The target is a lipocalin-like domain-containing protein from the marine bacterium Polaribacter; the sequence shown may be one domain of it. The starting design is a 75-residue minibinder. Structures and outcomes alike are computed: every statement about binding here is a model's prediction, not an experimental finding.

Target sequence: MKILKFILVVYISLAFTSCSDDSAEAPFSLSKDNLAGTYNINSLSIDTTVTSVTEVSGISVPFTVATSTSIGDTFQVVFVLSENGSYSASGAYRIVSTIMPAVGSPVTNTEIINFSDSGTYQLNTTNNTITFNASTGGDFIEGTLDVVTFNETTVSFTQELEEEIDATTAAIKASISFTRQ

Starting design: MKKIRRKGKGSSGKLNRIIRRQLFLVFRVAAENFEEIIEYFLSQFGEYIESEEDIAEFVSNAENFKEDIKELLSQ

The predicted pose of the binder on its target:
């Protein structure tokens, strides 16, 4: 037991020594320069949970009303991010939605979405967020999203939102992934 | 006109069109099945509700939600 712990400590120490010598090469960091480029969409999904609330003897009782999963495909979209903080996104894609009411049969819906958006974006590298402000459109991407993956070929975002109508709340999670052309 | 309240990240006063479309789709399906959902809830939990007034309020709120969604979808 003690010998195994000693061997592990020695391996960690040797790894540190090796890493500290020549690890001067900077990673591909999140920046406007490194984000700049033209992208295609890999994937798009939107998950929604609708919850309502009633009161029973002064106690709030939540219940699920419906859920949905929407998946994008058949992408013909060009997404451009510029070093100067401008963006554009335009094209078309298909979205296929499956809605599952708490009781009753699932409903499937298929739509073709066409859009043309442009505007500005800002990065916050402290919390890894990106904020889009549309000047035209605002149909594809808007507001503040979390940057989940970023490397030389791929960038992905998520957005979590909550919407209310009366005593009913929709919790929304959108995920989108892009590949550099 | 009913007020939609937004909470969470990315709320700059405007939802993108795709999220708004998906939201209306799920609300429409929810509203079309709401009576069955209410009946199911009452069948599972109704014995724990001690007041006929609480049951009536629950049903009334469900009818209001259904009508509100229908109104929104007609715009």
């Amino acid at each position: 037991m003690k010998i195994l712990k000693f061997i592990l400590v020695v391996y960690i120490s040797l790894a540190f020594t090796s890493c500290s010598d020549d690890s001067a090469e900077a990673p591909f960091s999140l920046s406007k320069d490194n984000l700049a480029g033209t992208y295609n969409i890999n994937s798009l999904s939107i998950d929604t949970t609708v919850t309502s609330v009633t009161e029973v003897s002064g106690i709030s009782v939540p219940f699920t009303v419906a859920t949905s999963t929407s998946i994008g495909d058949t992408f013909q979209v060009v997404f451009v991010l510029s070093e100067n903080g401008s963006y554009s996104a335009s094209g078309a894609y298909r979205i296929v939605s499956t809605i599952m009411p708490a009781v009753g049969s699932p409903v499937t819906n298929t739509e073709i979405i066409n859009f043309s958006d442009s505007g500005t974006y800002q990065l916050n590298t402290t919390n890894n967020t990106i904020t889009f402000n549309a000047s035209t459109g605002g149909d594809f991407i808007e507001g503040t999203l979390d940057v989940v993956t970023f490397n030389e070929t791929t960038v992905s975002f998520t957005q979590e939102l909550e919407e209310e109508i009366d005593a009913t709340t929709a919790a929304i999670k959108a995920s989108i992934s892009f590949t550099r052309q | 006109m009913k007020k939609i309240r937004r909470k969470g990240k990315g709320s700059s006063g405007k939802l993108n069109r795709i999220i708004r479309r998906q939201l209306f789709l799920v609300f429409r399906v929810a509203a079309e099945n709401f009576e069955e959902i209410i009946e199911y809830f009452l069948s599972q939990f109704g014995e724990y509700i001690e007041s006929e007034e609480d049951i009536a309020e629950f049903v009334s709120n469900a009818e209001n939600f259904k009508e509100d969604i229908k109104e929104l979808l007609s715009q």

Numbering runs sequentially along each chain. The binder has three working parts. Near its start, a short strand pairs backbone to backbone with target residues Glu162 and Glu164, and binder Arg6 forms a salt bridge with target Glu163. A long first helix then runs against the target's strands. Its greasy side chains, among them binder Ile18, Val26, Phe27, Val29 and Phe41, meet target residues such as Ile46, Val50, Phe63, Ile99 and Pro101, while binder Arg17 and Arg21 pair with target Asp139 and Glu111. A second helix adds contacts around target Thr54, Phe63 and Thr168. Substitutions are tried in turn, each on the best design so far.

The first variant puts methionine in place of Phe65, on the binder's second helix, where the phenylalanine rests against target Thr168. As long as methionine is included, the binder is predicted to track the best design so far closely, so the starting design stands. The methionine turns to target Ser52 and Phe63 instead. One greasy side chain replaces another, which probably explains the even result.

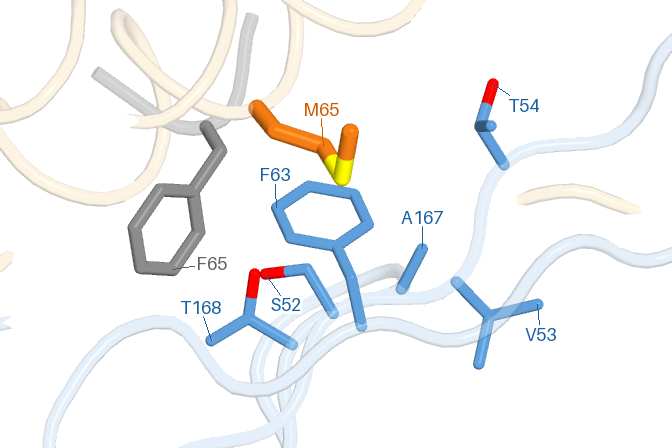
Methionine (orange) in place of binder Phe65 (gray), with the old binder laid onto the new pose and target residues including Ser52, Phe63 and Thr168 in blue. Only one of the repeated predictions is pictured each time, with dashes for its possible hydrogen bonds; the text goes by what most predictions agree on, which may be fewer bonds.

Next comes asparagine in place of Val26, in the middle of the first helix. The valine sits among target Thr48, Val50 and Ile99. It is asparagine that is being evaluated, and the resulting binder is predicted to be a looser binder of the target than the best design so far; valine stays. The model finds no settled position for the new side chain. Asparagine is polar, and likely a poor match for the greasy surface valine covers.

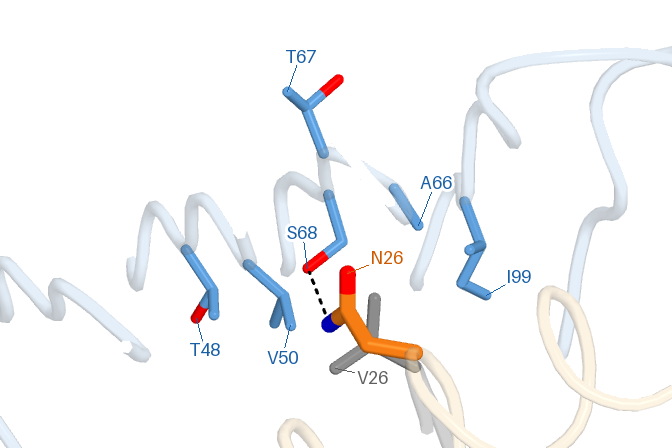
Asparagine in place of binder Val26, with target residues including Thr48, Val50 and Ile99.

Further along the same helix, glycine is tried in place of Asn33, whose side chain lies against target Pro101. Introducing glycine decreases the binder's predicted affinity for the target, and the substitution is dropped. Glycine has no side chain to offer the proline, and it also tends to loosen a helix; either could contribute to the loss.

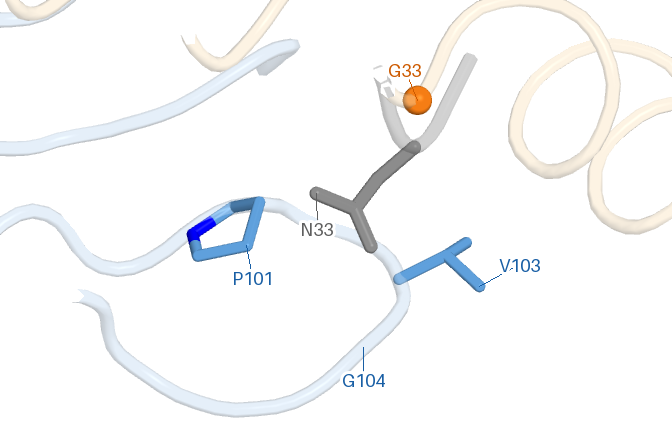
Glycine in place of binder Asn33, with target residues Pro101, Val103 and Gly104.

The loop before the first helix is tested with arginine in place of Lys14, which makes only slight contact with target Gly137 and Glu142. By the model's reckoning, the arginine variant is as good a binder as the best design so far, and nothing is carried forward. Arginine reaches a few more residues, adding target Ala134 and Gly138, but just as lightly. Both side chains are long and positively charged, so a similar result is unsurprising.

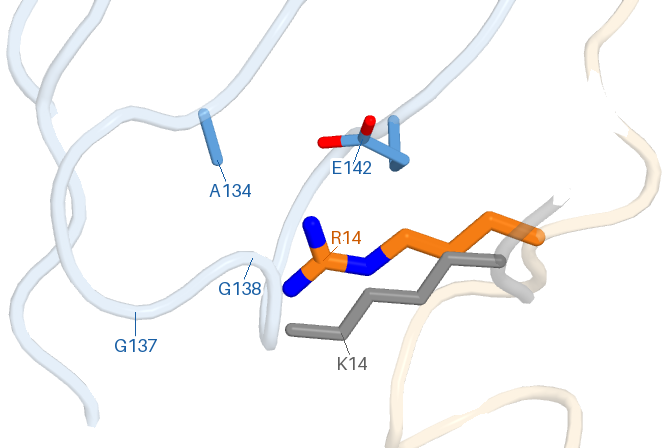
Arginine in place of binder Lys14, with target residues Ala134, Gly137, Gly138 and Glu142.

Methionine in place of Ala30 tests a small residue on the first helix, one that only grazes target Val65 and Ala66. Predicted affinity of the methionine variant: no departure from the best design so far, so alanine stays. The longer side chain does settle against target Val50, Val65 and Ala66. Meanwhile, binder Val26 gives up its contact with Val50 and binder Phe27 its contact with target Ala170, so the new greasy contact may simply be offset by those losses.

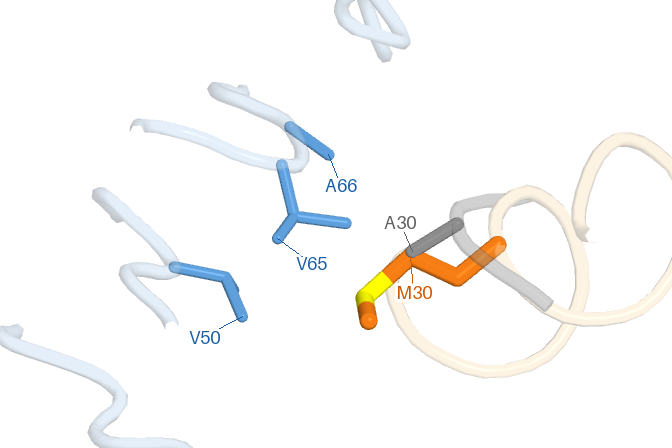
Methionine in place of binder Ala30, with target residues Val50, Val65 and Ala66.

The next substitution is tyrosine in place of Phe27, whose ring lies against target Val50 and Ala170. As long as tyrosine is included, the binder is predicted to outbind the best design so far by a large margin, and the substitution is carried forward. The ring keeps both contacts, adds target Ile165, and forms a hydrogen bond with target Glu163. The likely benefit is the added hydroxyl, which gives an otherwise greasy ring a polar partner.

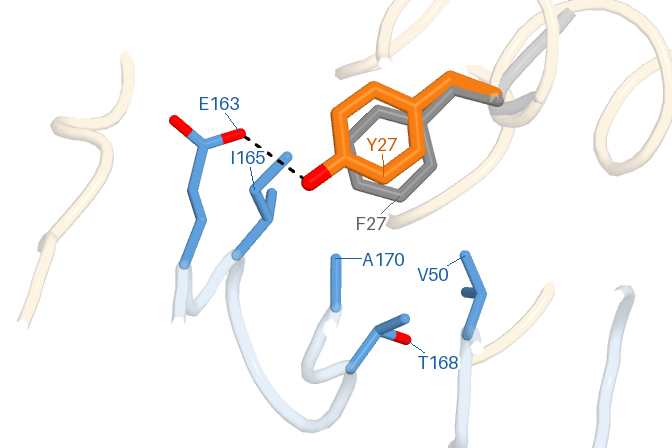
Tyrosine in place of binder Phe27, with target residues including Val50, Glu163, Ile165 and Ala170.

On this new background, leucine is placed at Ile18, near the start of the first helix, where the isoleucine touches only target Ile113. It is leucine that is being evaluated, and the resulting binder is predicted to be a tighter binder of the target than the best design so far. The gain is plain, though smaller than the previous one, and leucine is kept. It meets target Leu44, Ile46 and Tyr93, and the residue's backbone now bonds with that of target Asp139. The two side chains are the same size and equally greasy, so the different branching probably suits this pocket better.

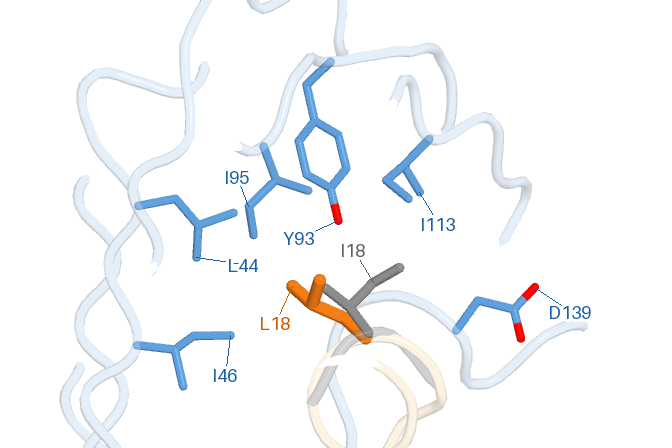
Leucine in place of binder Ile18, with target residues including Leu44, Ile46, Tyr93 and Asp139.

Attention moves to the second helix, with tyrosine in place of Asp68. The aspartate touches target Ile165 and Thr168 and hydrogen-bonds with Thr168 and with the backbone of Ala167 and Thr168, although it sits close to target Asp166, which has the same charge. Introducing tyrosine decreases the binder's predicted affinity for the target, and aspartate stays. The new ring rests on Ile165 alone, and binder Lys2 loses its salt bridge with Asp166. A ring this bulky may be disturbing its surroundings.

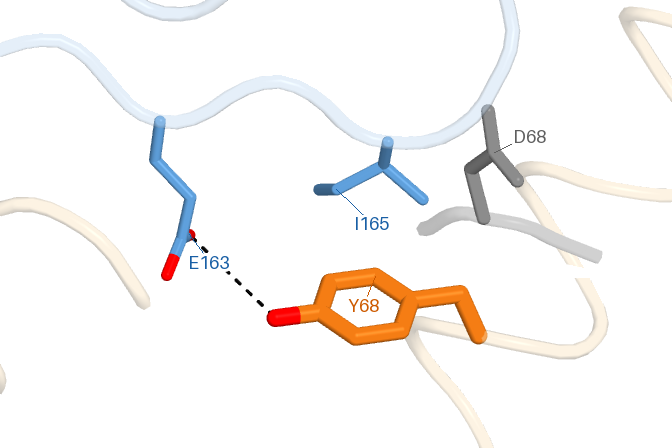
Tyrosine in place of binder Asp68, with the old binder laid onto the new pose and target residues Glu163 and Ile165.

Near the end of that helix, glutamine is tried in place of Leu72, which covers target Glu163 and Ile165. By the model's reckoning, the glutamine variant is a weaker binder than the best design so far, so leucine remains. Glutamine only brushes Ile165, and binder Lys2 again loses its salt bridge with target Asp166. A polar side chain is probably a poor replacement for leucine's greasy contact.

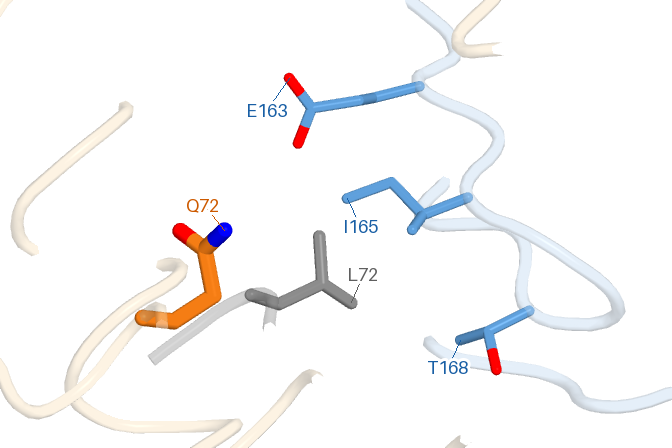
Glutamine in place of binder Leu72, with target residues Glu163, Ile165 and Thr168.

In the binder's edge strand, lysine takes the place of Arg6, which lies against target Glu163 and forms a salt bridge with it. Predicted affinity of the lysine variant: a decline from the best design so far, and arginine is retained. Lysine keeps the positive charge but holds no steady contact with the target. Charge alone is apparently not enough here; arginine's larger charged group may hold the glutamate better.

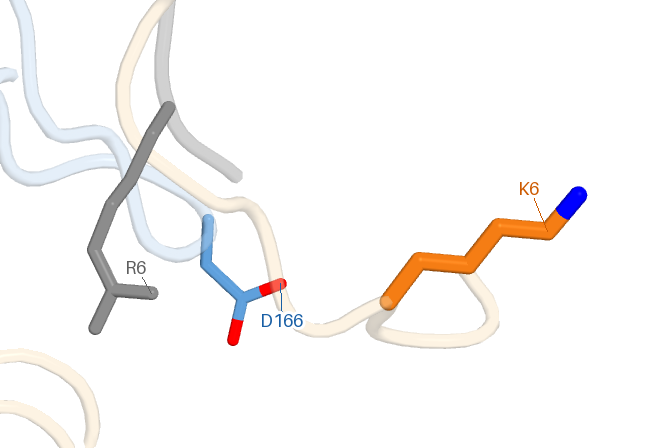
Lysine in place of binder Arg6, with the old binder laid onto the new pose and target residue Asp166.

Back on the first helix, arginine is introduced in place of Phe41, whose ring lies against target Phe63 and Ala102. As long as arginine is included, the binder is predicted to outbind the best design so far, again by a large margin, and the substitution is carried forward. Arginine still covers Phe63 while forming hydrogen bonds with target Ser52 and Thr54. The likely advantage is that it serves the greasy ring and the polar residues beside it together. Binder Lys14 also gains a salt bridge with target Glu142, so the new side chain may not account for everything.

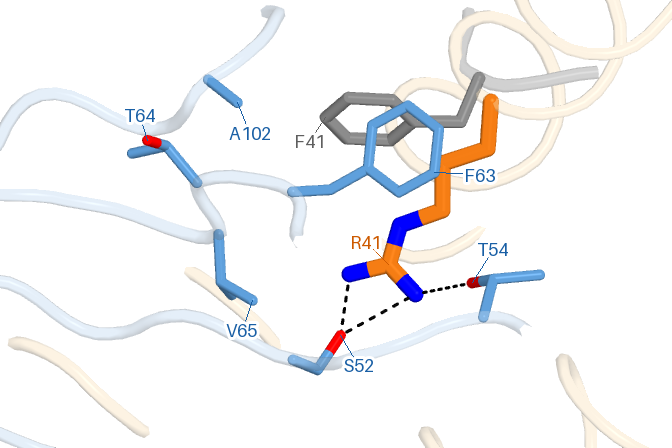
Arginine in place of binder Phe41, with target residues including Ser52, Thr54, Phe63 and Ala102.

Position 72 is revisited with phenylalanine in place of Leu72, which still covers target Glu163 and Ile165. It is phenylalanine that is being evaluated, and the resulting binder is predicted to be a looser binder of the target than the best design so far; leucine holds its place. The ring touches the same two residues, so its own contacts do not explain the decline. Binder Tyr27, however, loses its hydrogen bond with Glu163, and the extra bulk may be what upsets that arrangement.

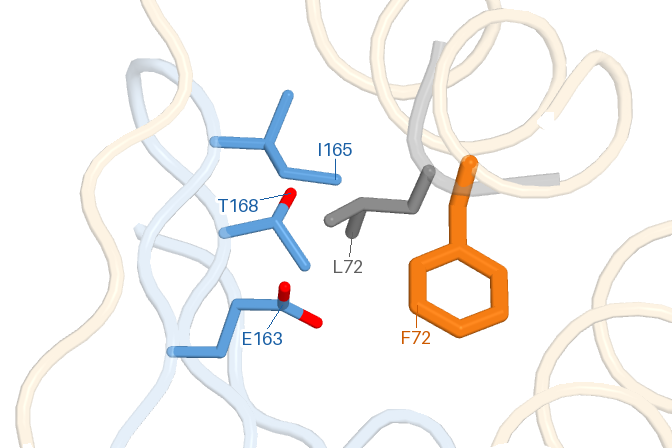
Phenylalanine in place of binder Leu72, with target residues Glu163, Ile165 and Thr168.

Asparagine in place of Asp68 asks what the acid's charge is worth. The aspartate still rests on target Ile165 and Thr168, with hydrogen bonds to Thr168 and to the backbone of Ala167, and still sits near Asp166. Introducing asparagine leaves the binder's predicted affinity for the target essentially unchanged, so aspartate stays. Asparagine, nearly the same size, touches only Ile165. Relief from the like charge may balance the lost hydrogen bonds.

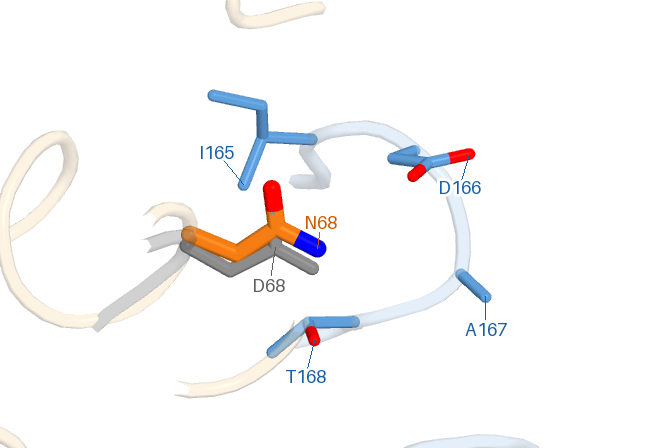
Asparagine in place of binder Asp68, with target residues Ile165, Asp166, Ala167 and Thr168.

The next variant carries phenylalanine in place of Leu23, a first-helix residue that lies against target Ile172. By the model's reckoning, the phenylalanine variant is as good a binder as the best design so far, and leucine stays. The larger ring spreads over target Thr48, Glu163, Ala170, Ala171 and Ile172. Elsewhere, binder Lys14 loses its salt bridge with target Glu142, which may cancel the benefit.

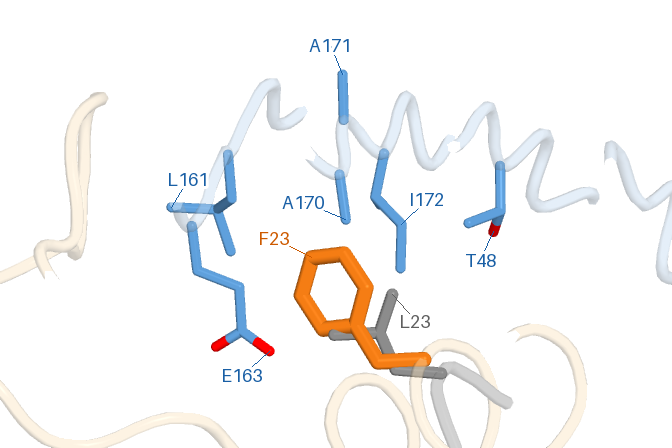
Phenylalanine in place of binder Leu23, with target residues including Thr48, Glu163, Ala170 and Ile172.

A similar enlargement follows at Ile19, also resting on target Ile172, with phenylalanine in its place. Predicted affinity of the phenylalanine variant: no departure from the best design so far, and isoleucine stays. The ring gains target Ile46, Gln159, Leu161 and Ala174 while keeping Ile172. Once more the salt bridge between binder Lys14 and target Glu142 disappears, a plausible offset.

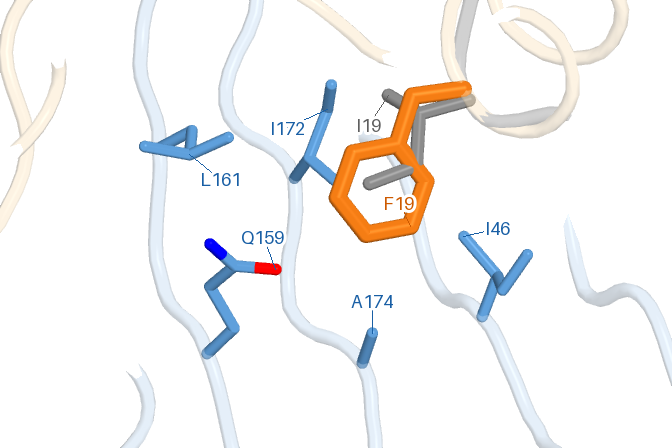
Phenylalanine in place of binder Ile19, with target residues Ile46, Gln159, Leu161, Ile172 and Ala174.

In the loop after the edge strand, phenylalanine replaces Gly10, which makes only a light contact with target Thr144. As long as phenylalanine is included, the binder is predicted to underperform the best design so far by a large margin, and glycine is kept. The ring lands on target Glu163 and Ile165, while binder Lys2 loses its contacts with Ile165 and Asp166, including a salt bridge. The bulky newcomer probably displaces interactions already in place.

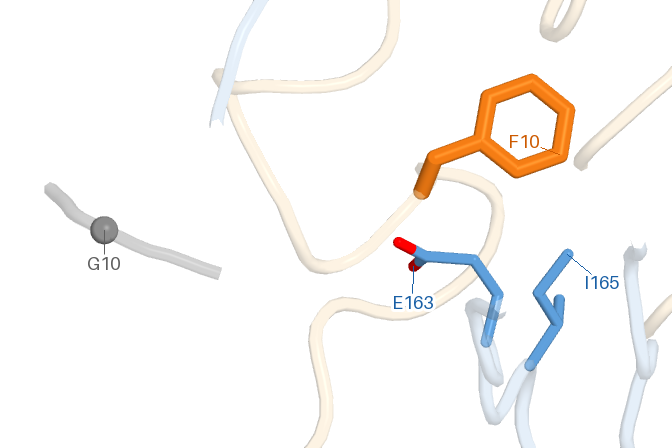
Phenylalanine in place of binder Gly10, with the old binder laid onto the new pose and target residues Glu163 and Ile165.

Finally, methionine is tried in place of Lys3, near the binder's start, where the lysine just grazes target Glu164 and Ile165. It is methionine that is being evaluated, and the resulting binder is predicted to be as tight a binder of the target as the best design so far; lysine stays. Methionine grazes the same two residues. Removing the positive charge costs nothing visible, which suggests that it contributes little here.

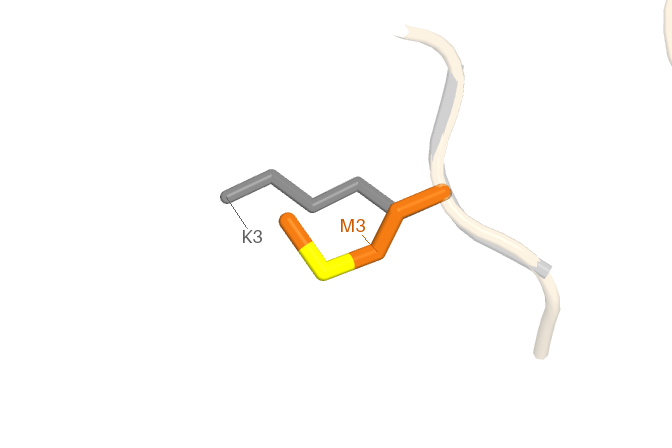
Methionine in place of binder Lys3, with no target residue close enough to be drawn.

The overall best design therefore carries three substitutions: leucine at position 18, tyrosine at 27 and arginine at 41. Its predicted affinity is far better than that of the starting design, and the model is confident in its interface.

Final design: MKKIRRKGKGSSGKLNRLIRRQLFLVYRVAAENFEEIIEYRLSQFGEYIESEEDIAEFVSNAENFKEDIKELLSQ

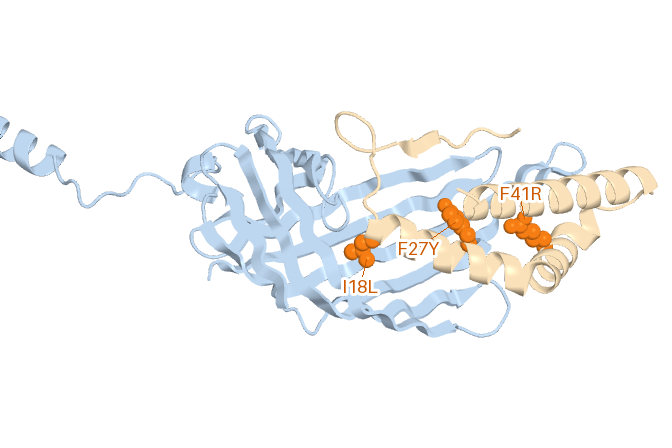
The whole final complex, with the target in pale blue, the binder in pale orange, and the side chains that differ from the start as orange spheres.

What this target wants, as far as the predictions show, is a greasy first helix with polar groups at chosen points. They favor leucine at binder position 18, against target Leu44, Ile46 and Tyr93, and valine rather than asparagine at 26. At 27 they favor a ring that also carries a hydroxyl, within reach of target Glu163. At 41 they favor arginine, which can cover target Phe63 and still bond with Ser52 and Thr54. Asparagine is preferred to glycine at 33, beside target Pro101.

Around the target's acidic stretch, the predictions favor arginine over lysine at binder position 6, facing Glu163, and leucine at 72, where both a polar and a bulkier side chain fare worse. They also favor leaving glycine at 10. The salt bridge between binder Lys2 and target Asp166 is worth protecting: it is missing from several of the weaker variants, though always alongside another change, so its own value remains uncertain.

Other positions are more forgiving. Substitutions at 3, 14, 19, 23, 30 and 65 leave the prediction about level, as does asparagine at 68, where tyrosine does not. Several of these add contacts without any predicted gain. A larger side chain is therefore not an improvement in itself; the predictions favor new contacts that leave the neighboring ones intact.